Nanobody variants against an addiction module antidote protein

The target was the addiction module antidote protein from Gammaproteobacteria.

Target sequence: MTKVNAKRVNEITGDYEAWLISHLKNKKAALAHLQVALDEYQQDGDREAFMLSLRHVAIAQGGIAHLANETHLNRENLYRLLSGKGNPTLETLTTILRGMGMRIKLAVA

Starting nanobody, numbered sequentially along the chain: QLQLVESGGGLVQAGGSMRLSCAASRNIAGFFMGWHRQAPGKQRELVAKILEDDIDYADSVKGRFTISRDNTKNTVYLQMNSLKVEDTAVYYCAAVRSTSMDEYWGQGTQVTVSS

A model of the two together, with the target as the first chain:
């Protein structure tokens, strides 16, 4: 897959990523973003994309250190979890969401 | 995946106007859309990018270029006014999926501004 380790696949990603984080400082935008990410995860199982979205919202909504304080989670573990390599337990995920003032609701598909 | 096709380029005299279009092969809601350009011998540079109602322009084009999108047509536009010779470049449409940061590029369309 050329995009994985190809030459310049992510040429502009950094600029767009910073812009996304700025956009997600708005709480409604952050919620909508996570809803889209969760819907996509339910369709394709791409945990890495979902965890990336969670990281972006965490950064935008006060930072990962702030979130660690709100949730009483170990700061270093939270940074590692949100680095895109994490696979949180249901308990950890709900703790993180609650720390950002959010919760999971189910809807009929 | 996502395919992007630019159109509308060509030859135009300095001071003139031109509108570029970028047609996407699927729904572009949730994508950052942008225009970048590469002049001969130079690196590719941002021209304009859009996410929902948020728009960002390169300083060199502010006030002259306008980016817009029509999600119902899966199309992004670049209206270029008061064109200068230094605007001569291949213009590329780009998309970045906001949830994965995967990026996609069109093939480019040539814009040539003659004096």
């Amino acid at each position: 897959m050329t995009k994985v380790n190809a030459k310049r696949v992510n040429e502009i990603t950094g600029d767009y990523e910073a812009w996304l984080i700025s956009h997600l400082k708005n709480k409604k935008a952050a919620l909508a973003h996570l809803q889209v990410a969760l819907d996509e995860y339910q369709q394709d199982g791409d945990r890495e994309a979902f965890m990336l979205s969670l990281r972006h919202v965490a950064i935008a909504q006060g930072g990962i250190a702030h979130l660690a304080n709100e949730t009483h989670l170990n700061r270093e573990n939270l940074y590692r979890l949100l680095s895109g390599k994490g696979n949180p337990t249901l308990e950890t995920l709900t703790t993180i969401l609650r720390g950002m003032g959010m919760r999971i609701k189910l809807a009929v598909a | 995946q996502l395919q992007l096709v630019e159109s509308g380029g060509g030859l135009v005299q300095a001071g003139g106007s031109m509108r570029l279009s970028c047609a996407a092969s699927r729904n572009i809601a949730g994508f950052f859309m942008g225009w970048h350009r590469q002049a001969p011998g130079k690196q590719r540079e941002l021209v304009a990018k859009i996410l929902e109602d948020d728009i960002d322009y390169a300083d060199s084009v502010k006030g002259r270029f306008t980016i817009s999108r029509d999600n119902t047509k899966n199309t992004v536009y670049l209206q270029m006014n008061s064109l200068k010779v230094e605007d001569t470049a291949v213009y590329y449409c780009a998309a970045v999926r906001s949830t994965s940061m995967d990026e996609y590029w069109g093939q480019g369309t040539q814009v040539t501004v003659s004096s």

All structures and mutational effects were computed, and none was measured in an experiment.

The first mutant carried D56I in CDR2, where the aspartate only grazed the target's W19. In the prediction, the change seemed to do nothing, and the starting nanobody remained the parent sequence. I56 rested more fully against W19, but the added hydrophobic contact apparently counted for little.

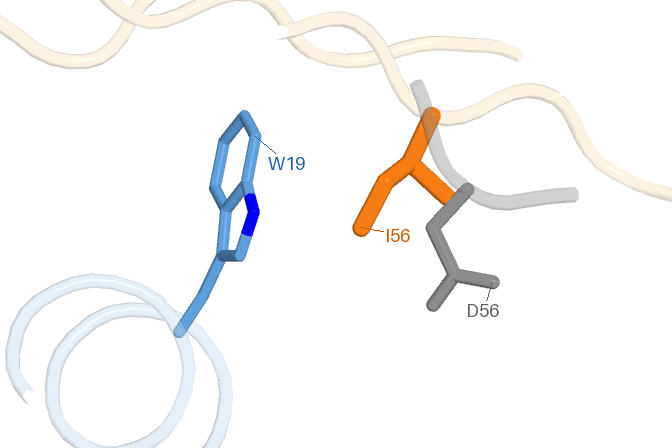
D56I beside the target's W19, with the old side chain in gray, the new one in orange and the target residue in blue. Each close-up shows one of several predicted models, with close polar atoms joined by dashes; some don't hold up in repeat predictions, and the text doesn't count them.

T99A removed a CDR3 hydroxyl. The threonine lay against the target's A37 and E40, hydrogen bonded to E40 and made a backbone hydrogen bond to S53. Engineered into the parent sequence, the mutation preserved predicted binding and was not kept. A99 touched the target's A49 instead, and the binder's R97 gained a salt bridge to the target's D46, which may have offset the lost bonds.

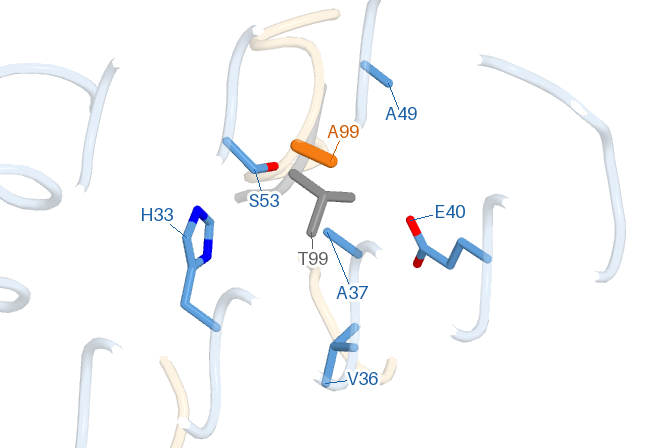
T99A among target residues including A37, E40, A49 and S53.

V96I enlarged a CDR3 valine that contacted the target's I12 and Y16. Once it was in the sequence, computed affinity was essentially unchanged, so valine stayed. I96 kept Y16 but lost I12, suggesting that the extra carbon found no useful space to fill.

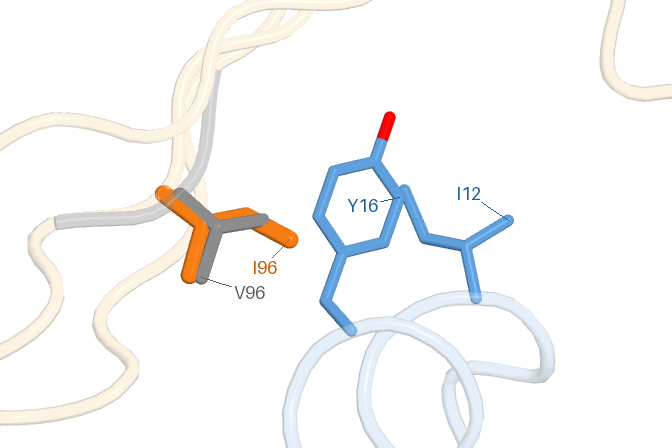
V96I with the target's I12 and Y16.

E103K reversed a charge in CDR3. The glutamate touched the target's V9, N10 and I12 and hydrogen bonded to T13 and to the backbone of E11, I12 and T13, while sitting near the like charge of E11. The change seemed to make no difference to modelled binding and was set aside. K103 merely leaned on T13, so relief of the repulsion may have balanced the lost hydrogen bonds.

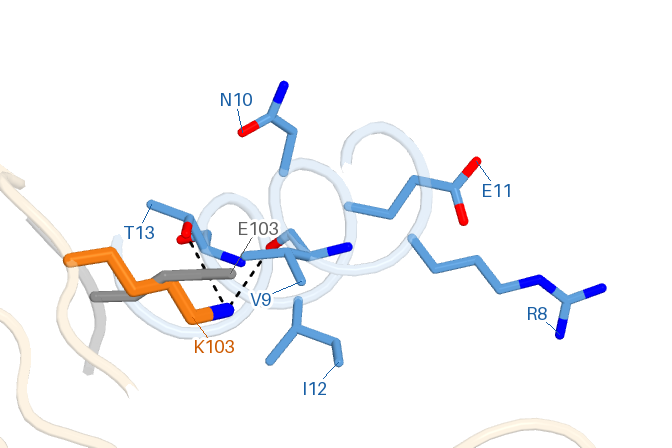
E103K along the target's R8 through T13.

R97L replaced the CDR3 arginine that formed a salt bridge with the target's E40. Built into the parent sequence, it loosened predicted binding and was dropped. L97 hardly reached E40, and the loss of the charge pair was the likely cost.

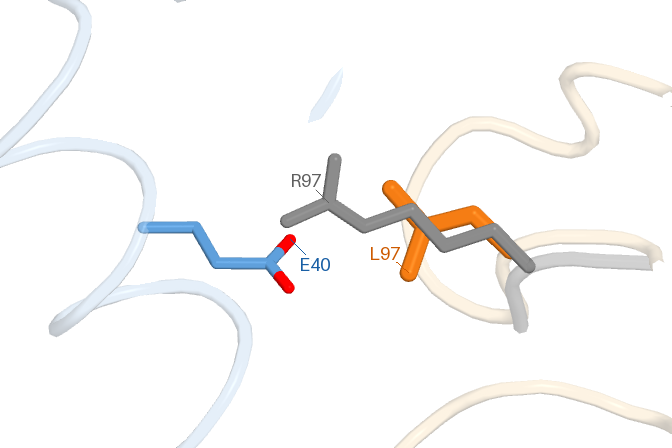
R97L and the target's E40.

I50W put a large aromatic ring in place of a CDR2 isoleucine that brushed the target's W19. With it in the sequence, expected affinity was about the same, and isoleucine was retained. W50 made no lasting target contact. The binder's L51 exchanged the target's H23 for Y16, and its W105 reached the target's E11, while its H36 lost a hydrogen bond to Y16 and its K49 lost contact with W19. These shifts perhaps cancelled out.

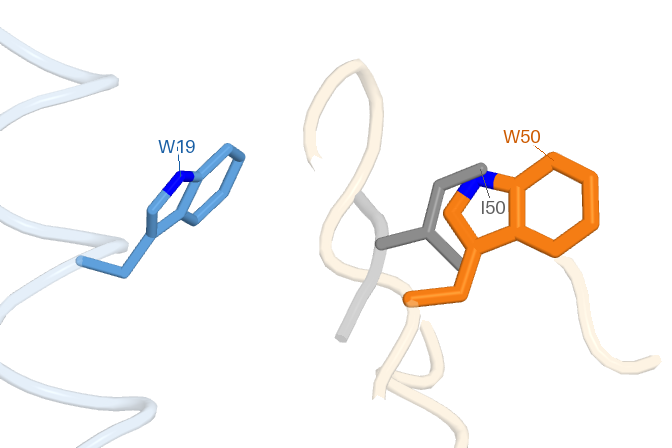
I50W near the target's W19.

D56L placed leucine where the binder's aspartate skimmed the target's W19. The change appeared neutral in the computation and was not adopted. L56 also made only glancing contact with W19, consistent with a peripheral position.

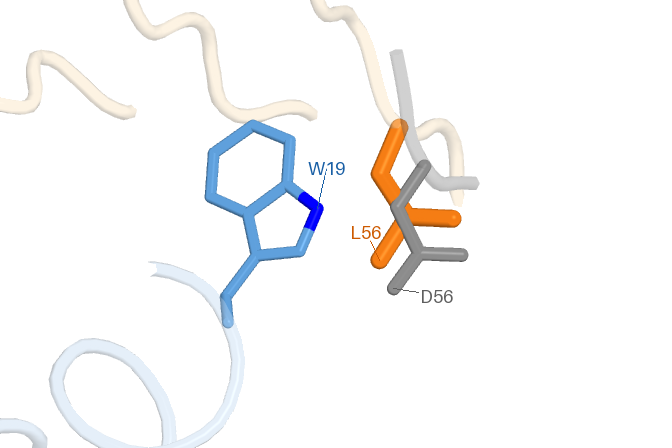
D56L beside the target's W19.

A94R lengthened a residue at the base of CDR3 that scarcely met the target's I12. Introduced into the parent sequence, it weakened modelled binding and was discarded. R94 lay against the target's I12 and Y16, but the binder's H36 lost its I12 contact and its hydrogen bond to Y16, and the binder's E103 came away from the target's V9. A bulky charged group probably suited this hydrophobic patch poorly.

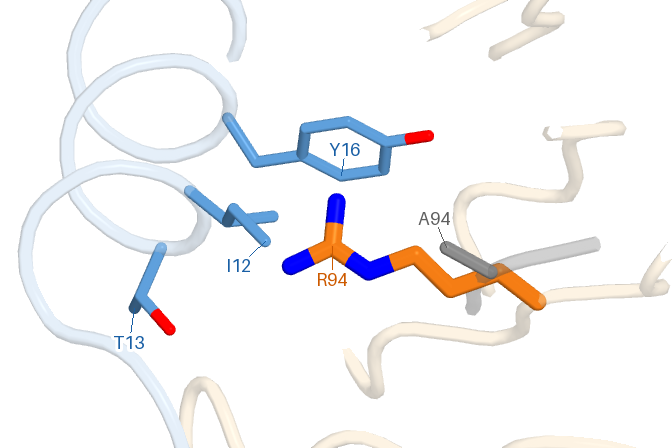
A94R with the target's I12, T13 and Y16.

D54P altered a CDR2 aspartate that rested on the target's W19 and hydrogen bonded to its H23. Once proline was in place, predicted affinity stayed level, and the parent sequence stood. P54 had no stable target contact, though the neighboring I55 settled onto W19. The binder's H36 lost its hydrogen bond to the target's Y16, and its L51 and M101 lost contact with H23 and Y16, respectively. The contacts did not explain why these losses were tolerated.

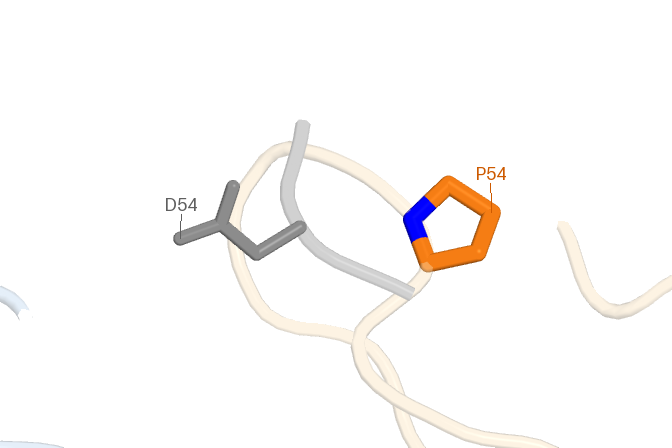
D54P, with the old binder laid onto the new pose.

D102W exchanged a CDR3 aspartate that had no consistent target contact for tryptophan. The change seemed to hurt predicted binding severely and was rejected. The complex could not be modelled reliably, so no contacts explained the result. An effect on the shape of CDR3 was one possibility.

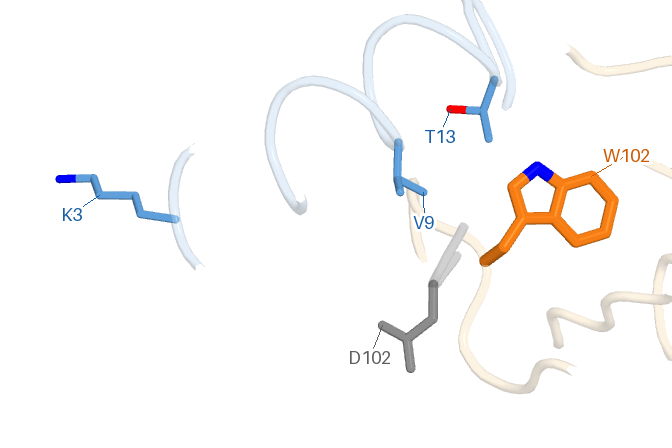
D102W with the target's K3, V9 and T13.

G34R added a long side chain to a CDR1 glycine that lightly touched the target's Y16. Engineered into the parent sequence, it greatly loosened computed binding and was not kept. No dependable binding arrangement emerged. There may have been no room for arginine so close to Y16.

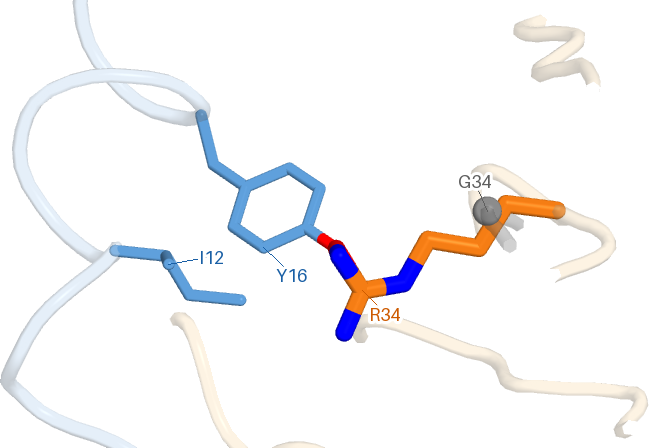
G34R near the target's I12 and Y16.

L51Y changed the CDR2 leucine lying against the target's W19 and H23. Once it was in the sequence, predicted affinity was higher, and this mutant became the parent sequence. Y51 contacted the same residues, and its broad, flat ring probably matched their aromatic side chains better than a branched leucine did.

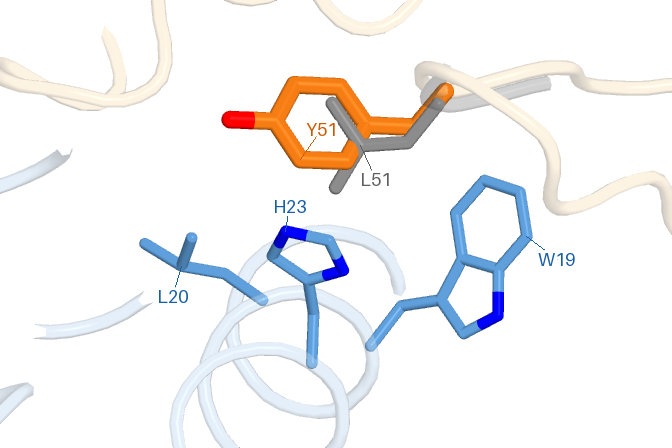
L51Y with the target's W19, L20 and H23.

E103T shortened the CDR3 glutamate, which in this parent touched the target's V9, N10 and I12 and hydrogen bonded to T13 and to the backbone of E11 and T13. The change seemed to help modelled binding and was carried forward with L51Y. T103 kept only a hydrogen bond to T13, and the nanobody shifted on the target. The binder's H36 gained packing against the target's Y16, and its V96 lost I12. Its R44 traded a salt bridge with E11 for a backbone hydrogen bond to the target's R8. Since lysine had been neutral, a small uncharged residue may have allowed a better overall seating.

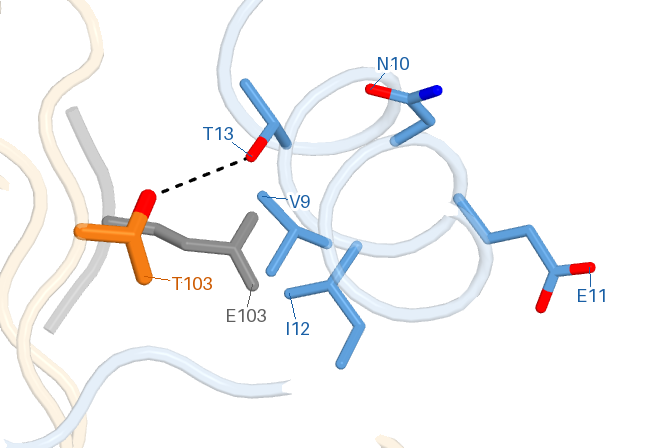
E103T along the target's V9 through T13.

T99D introduced an acid at the CDR3 threonine, which still contacted the target's A37 and E40 and held its hydrogen bonds to E40 and S53. Placed in the parent sequence, it sharply weakened predicted binding and was dropped. D99 retained A37 and the backbone bond to S53 but lost E40. Alanine had given up E40 without penalty in the earlier parent, so repulsion between the carboxylates was a likelier cause than the missing hydroxyl.

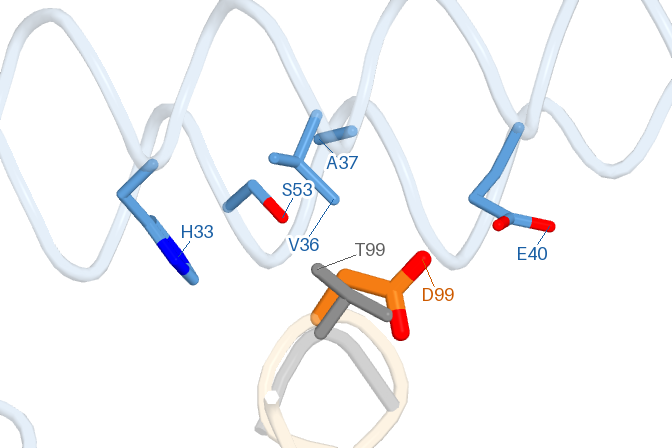
T99D among target residues including A37, E40 and S53.

A94M extended the CDR3 alanine, now in faint contact with the target's Y16. With methionine present, computed affinity was about unchanged, and alanine stayed. M94 reached the target's I12 and Y16, while the binder's H36 lost its packing against Y16, apparently an even trade. This suggested that arginine had suffered from its charge or greater length, although the parents differed.

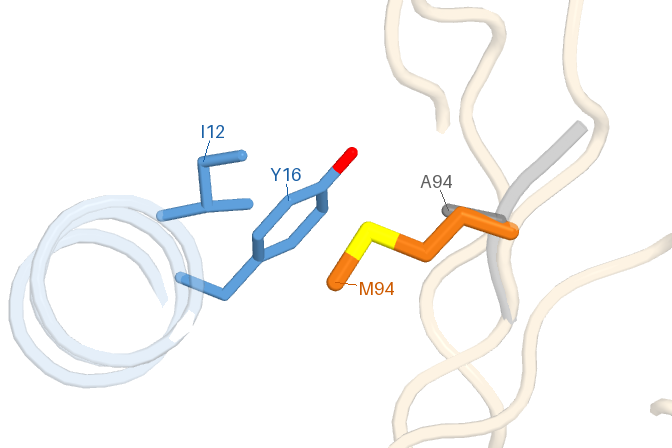
A94M with the target's I12 and Y16.

I55P replaced a CDR2 isoleucine at the fringe of the target's W19. The change seemed to hurt in the prediction and was discarded. P55 had no persistent target contact, and the binder's R44 lost its backbone hydrogen bond to the target's R8. Proline restricts the backbone and lacks an amide hydrogen, so it may have distorted CDR2.

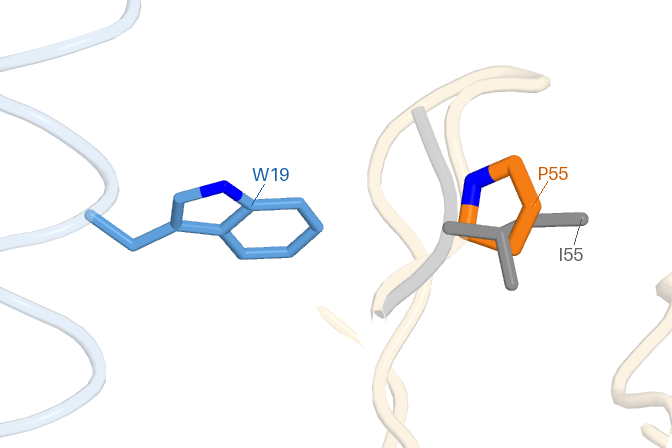
I55P near the target's W19.

R97L was made again, now alongside L51Y/E103T, where the arginine still paired with the target's E40. Engineered into this parent sequence, it loosened modelled binding and was left out. L97 only grazed E40, and the backbone bond between the binder's R44 and the target's R8 disappeared. A penalty in both backgrounds supported a role for the salt bridge.

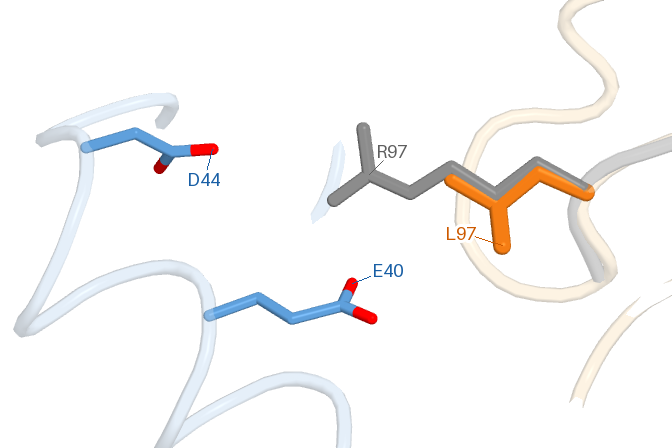
R97L with the target's E40 and D44.

F32M swapped the CDR1 phenylalanine nestled against the target's Y16, W19 and L20 for methionine. Once it was in the sequence, expected affinity was higher, and the mutation joined the parent sequence. M32 kept the same partners, while the binder's Y51 and S98 gained contact with L20 and its E52 with the target's H23. The flexible, still hydrophobic side chain probably let the surrounding loops settle closer to the helix.

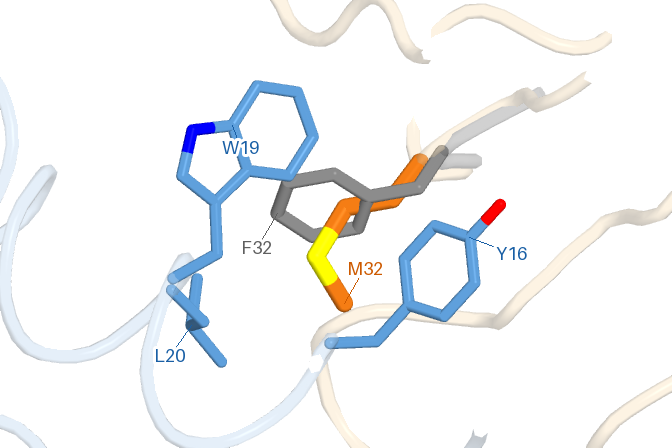
F32M with the target's Y16, W19 and L20.

D56M changed the CDR2 aspartate, which by now lay against the target's W19. The change seemed to do nothing for predicted binding and was not kept. M56 made only slight contact with W19. As with isoleucine and leucine, a hydrophobic side chain here apparently offered no advantage.

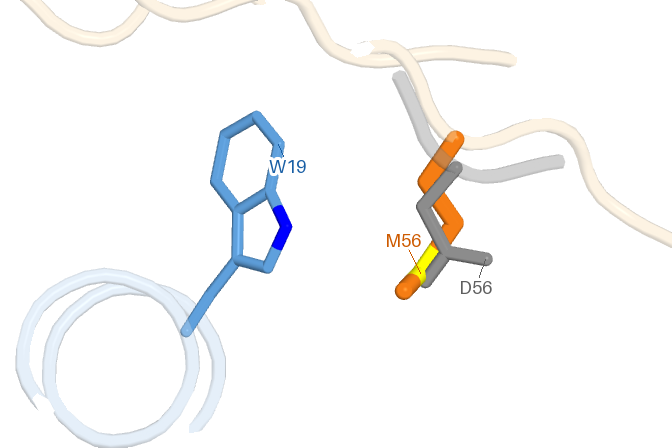
D56M beside the target's W19.

The best design overall was F32M/L51Y/E103T, which was predicted to bind far better than the starting nanobody and had a confidently modelled interface.

Final sequence: QLQLVESGGGLVQAGGSMRLSCAASRNIAGFMMGWHRQAPGKQRELVAKIYEDDIDYADSVKGRFTISRDNTKNTVYLQMNSLKVEDTAVYYCAAVRSTSMDTYWGQGTQVTVSS

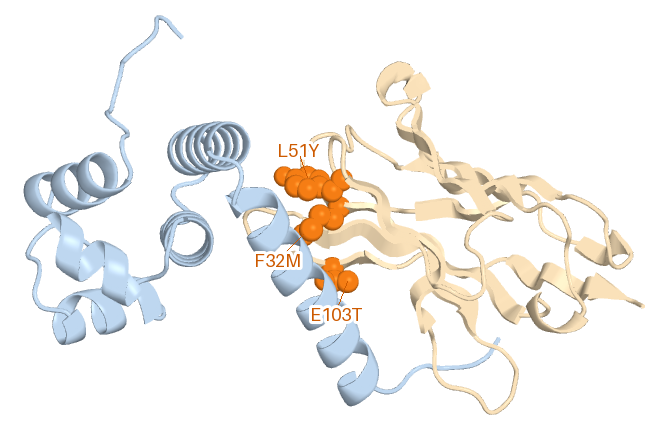
The whole final complex, with the target in pale blue, the binder in pale orange and the side chains that differ from the start as orange spheres.

The predictions favored a binder that covered the target's helical surface at I12, Y16, W19, L20 and H23. On the nanobody, this meant a flexible hydrophobic methionine at 32 and an aromatic tyrosine at 51, supported by H36, K49, V96, M101 and W105. A small polar threonine was preferred at 103, facing the target's T13, and a positive arginine at 97, facing its E40. Framework residues Q38, R44 and Y92 also met the target's N-terminus in the final model, though they were never mutated.

The predictions disfavored an acid at binder position 99 near the target's E40, arginine at 34 or 94 near its Y16, leucine at 97, tryptophan at 102 and proline at 55. Hydrophobic residues at 56 gained nothing. Overall, they favored refining side chains already well engaged with the target, while keeping glycine at 34 and the salt bridge at 97.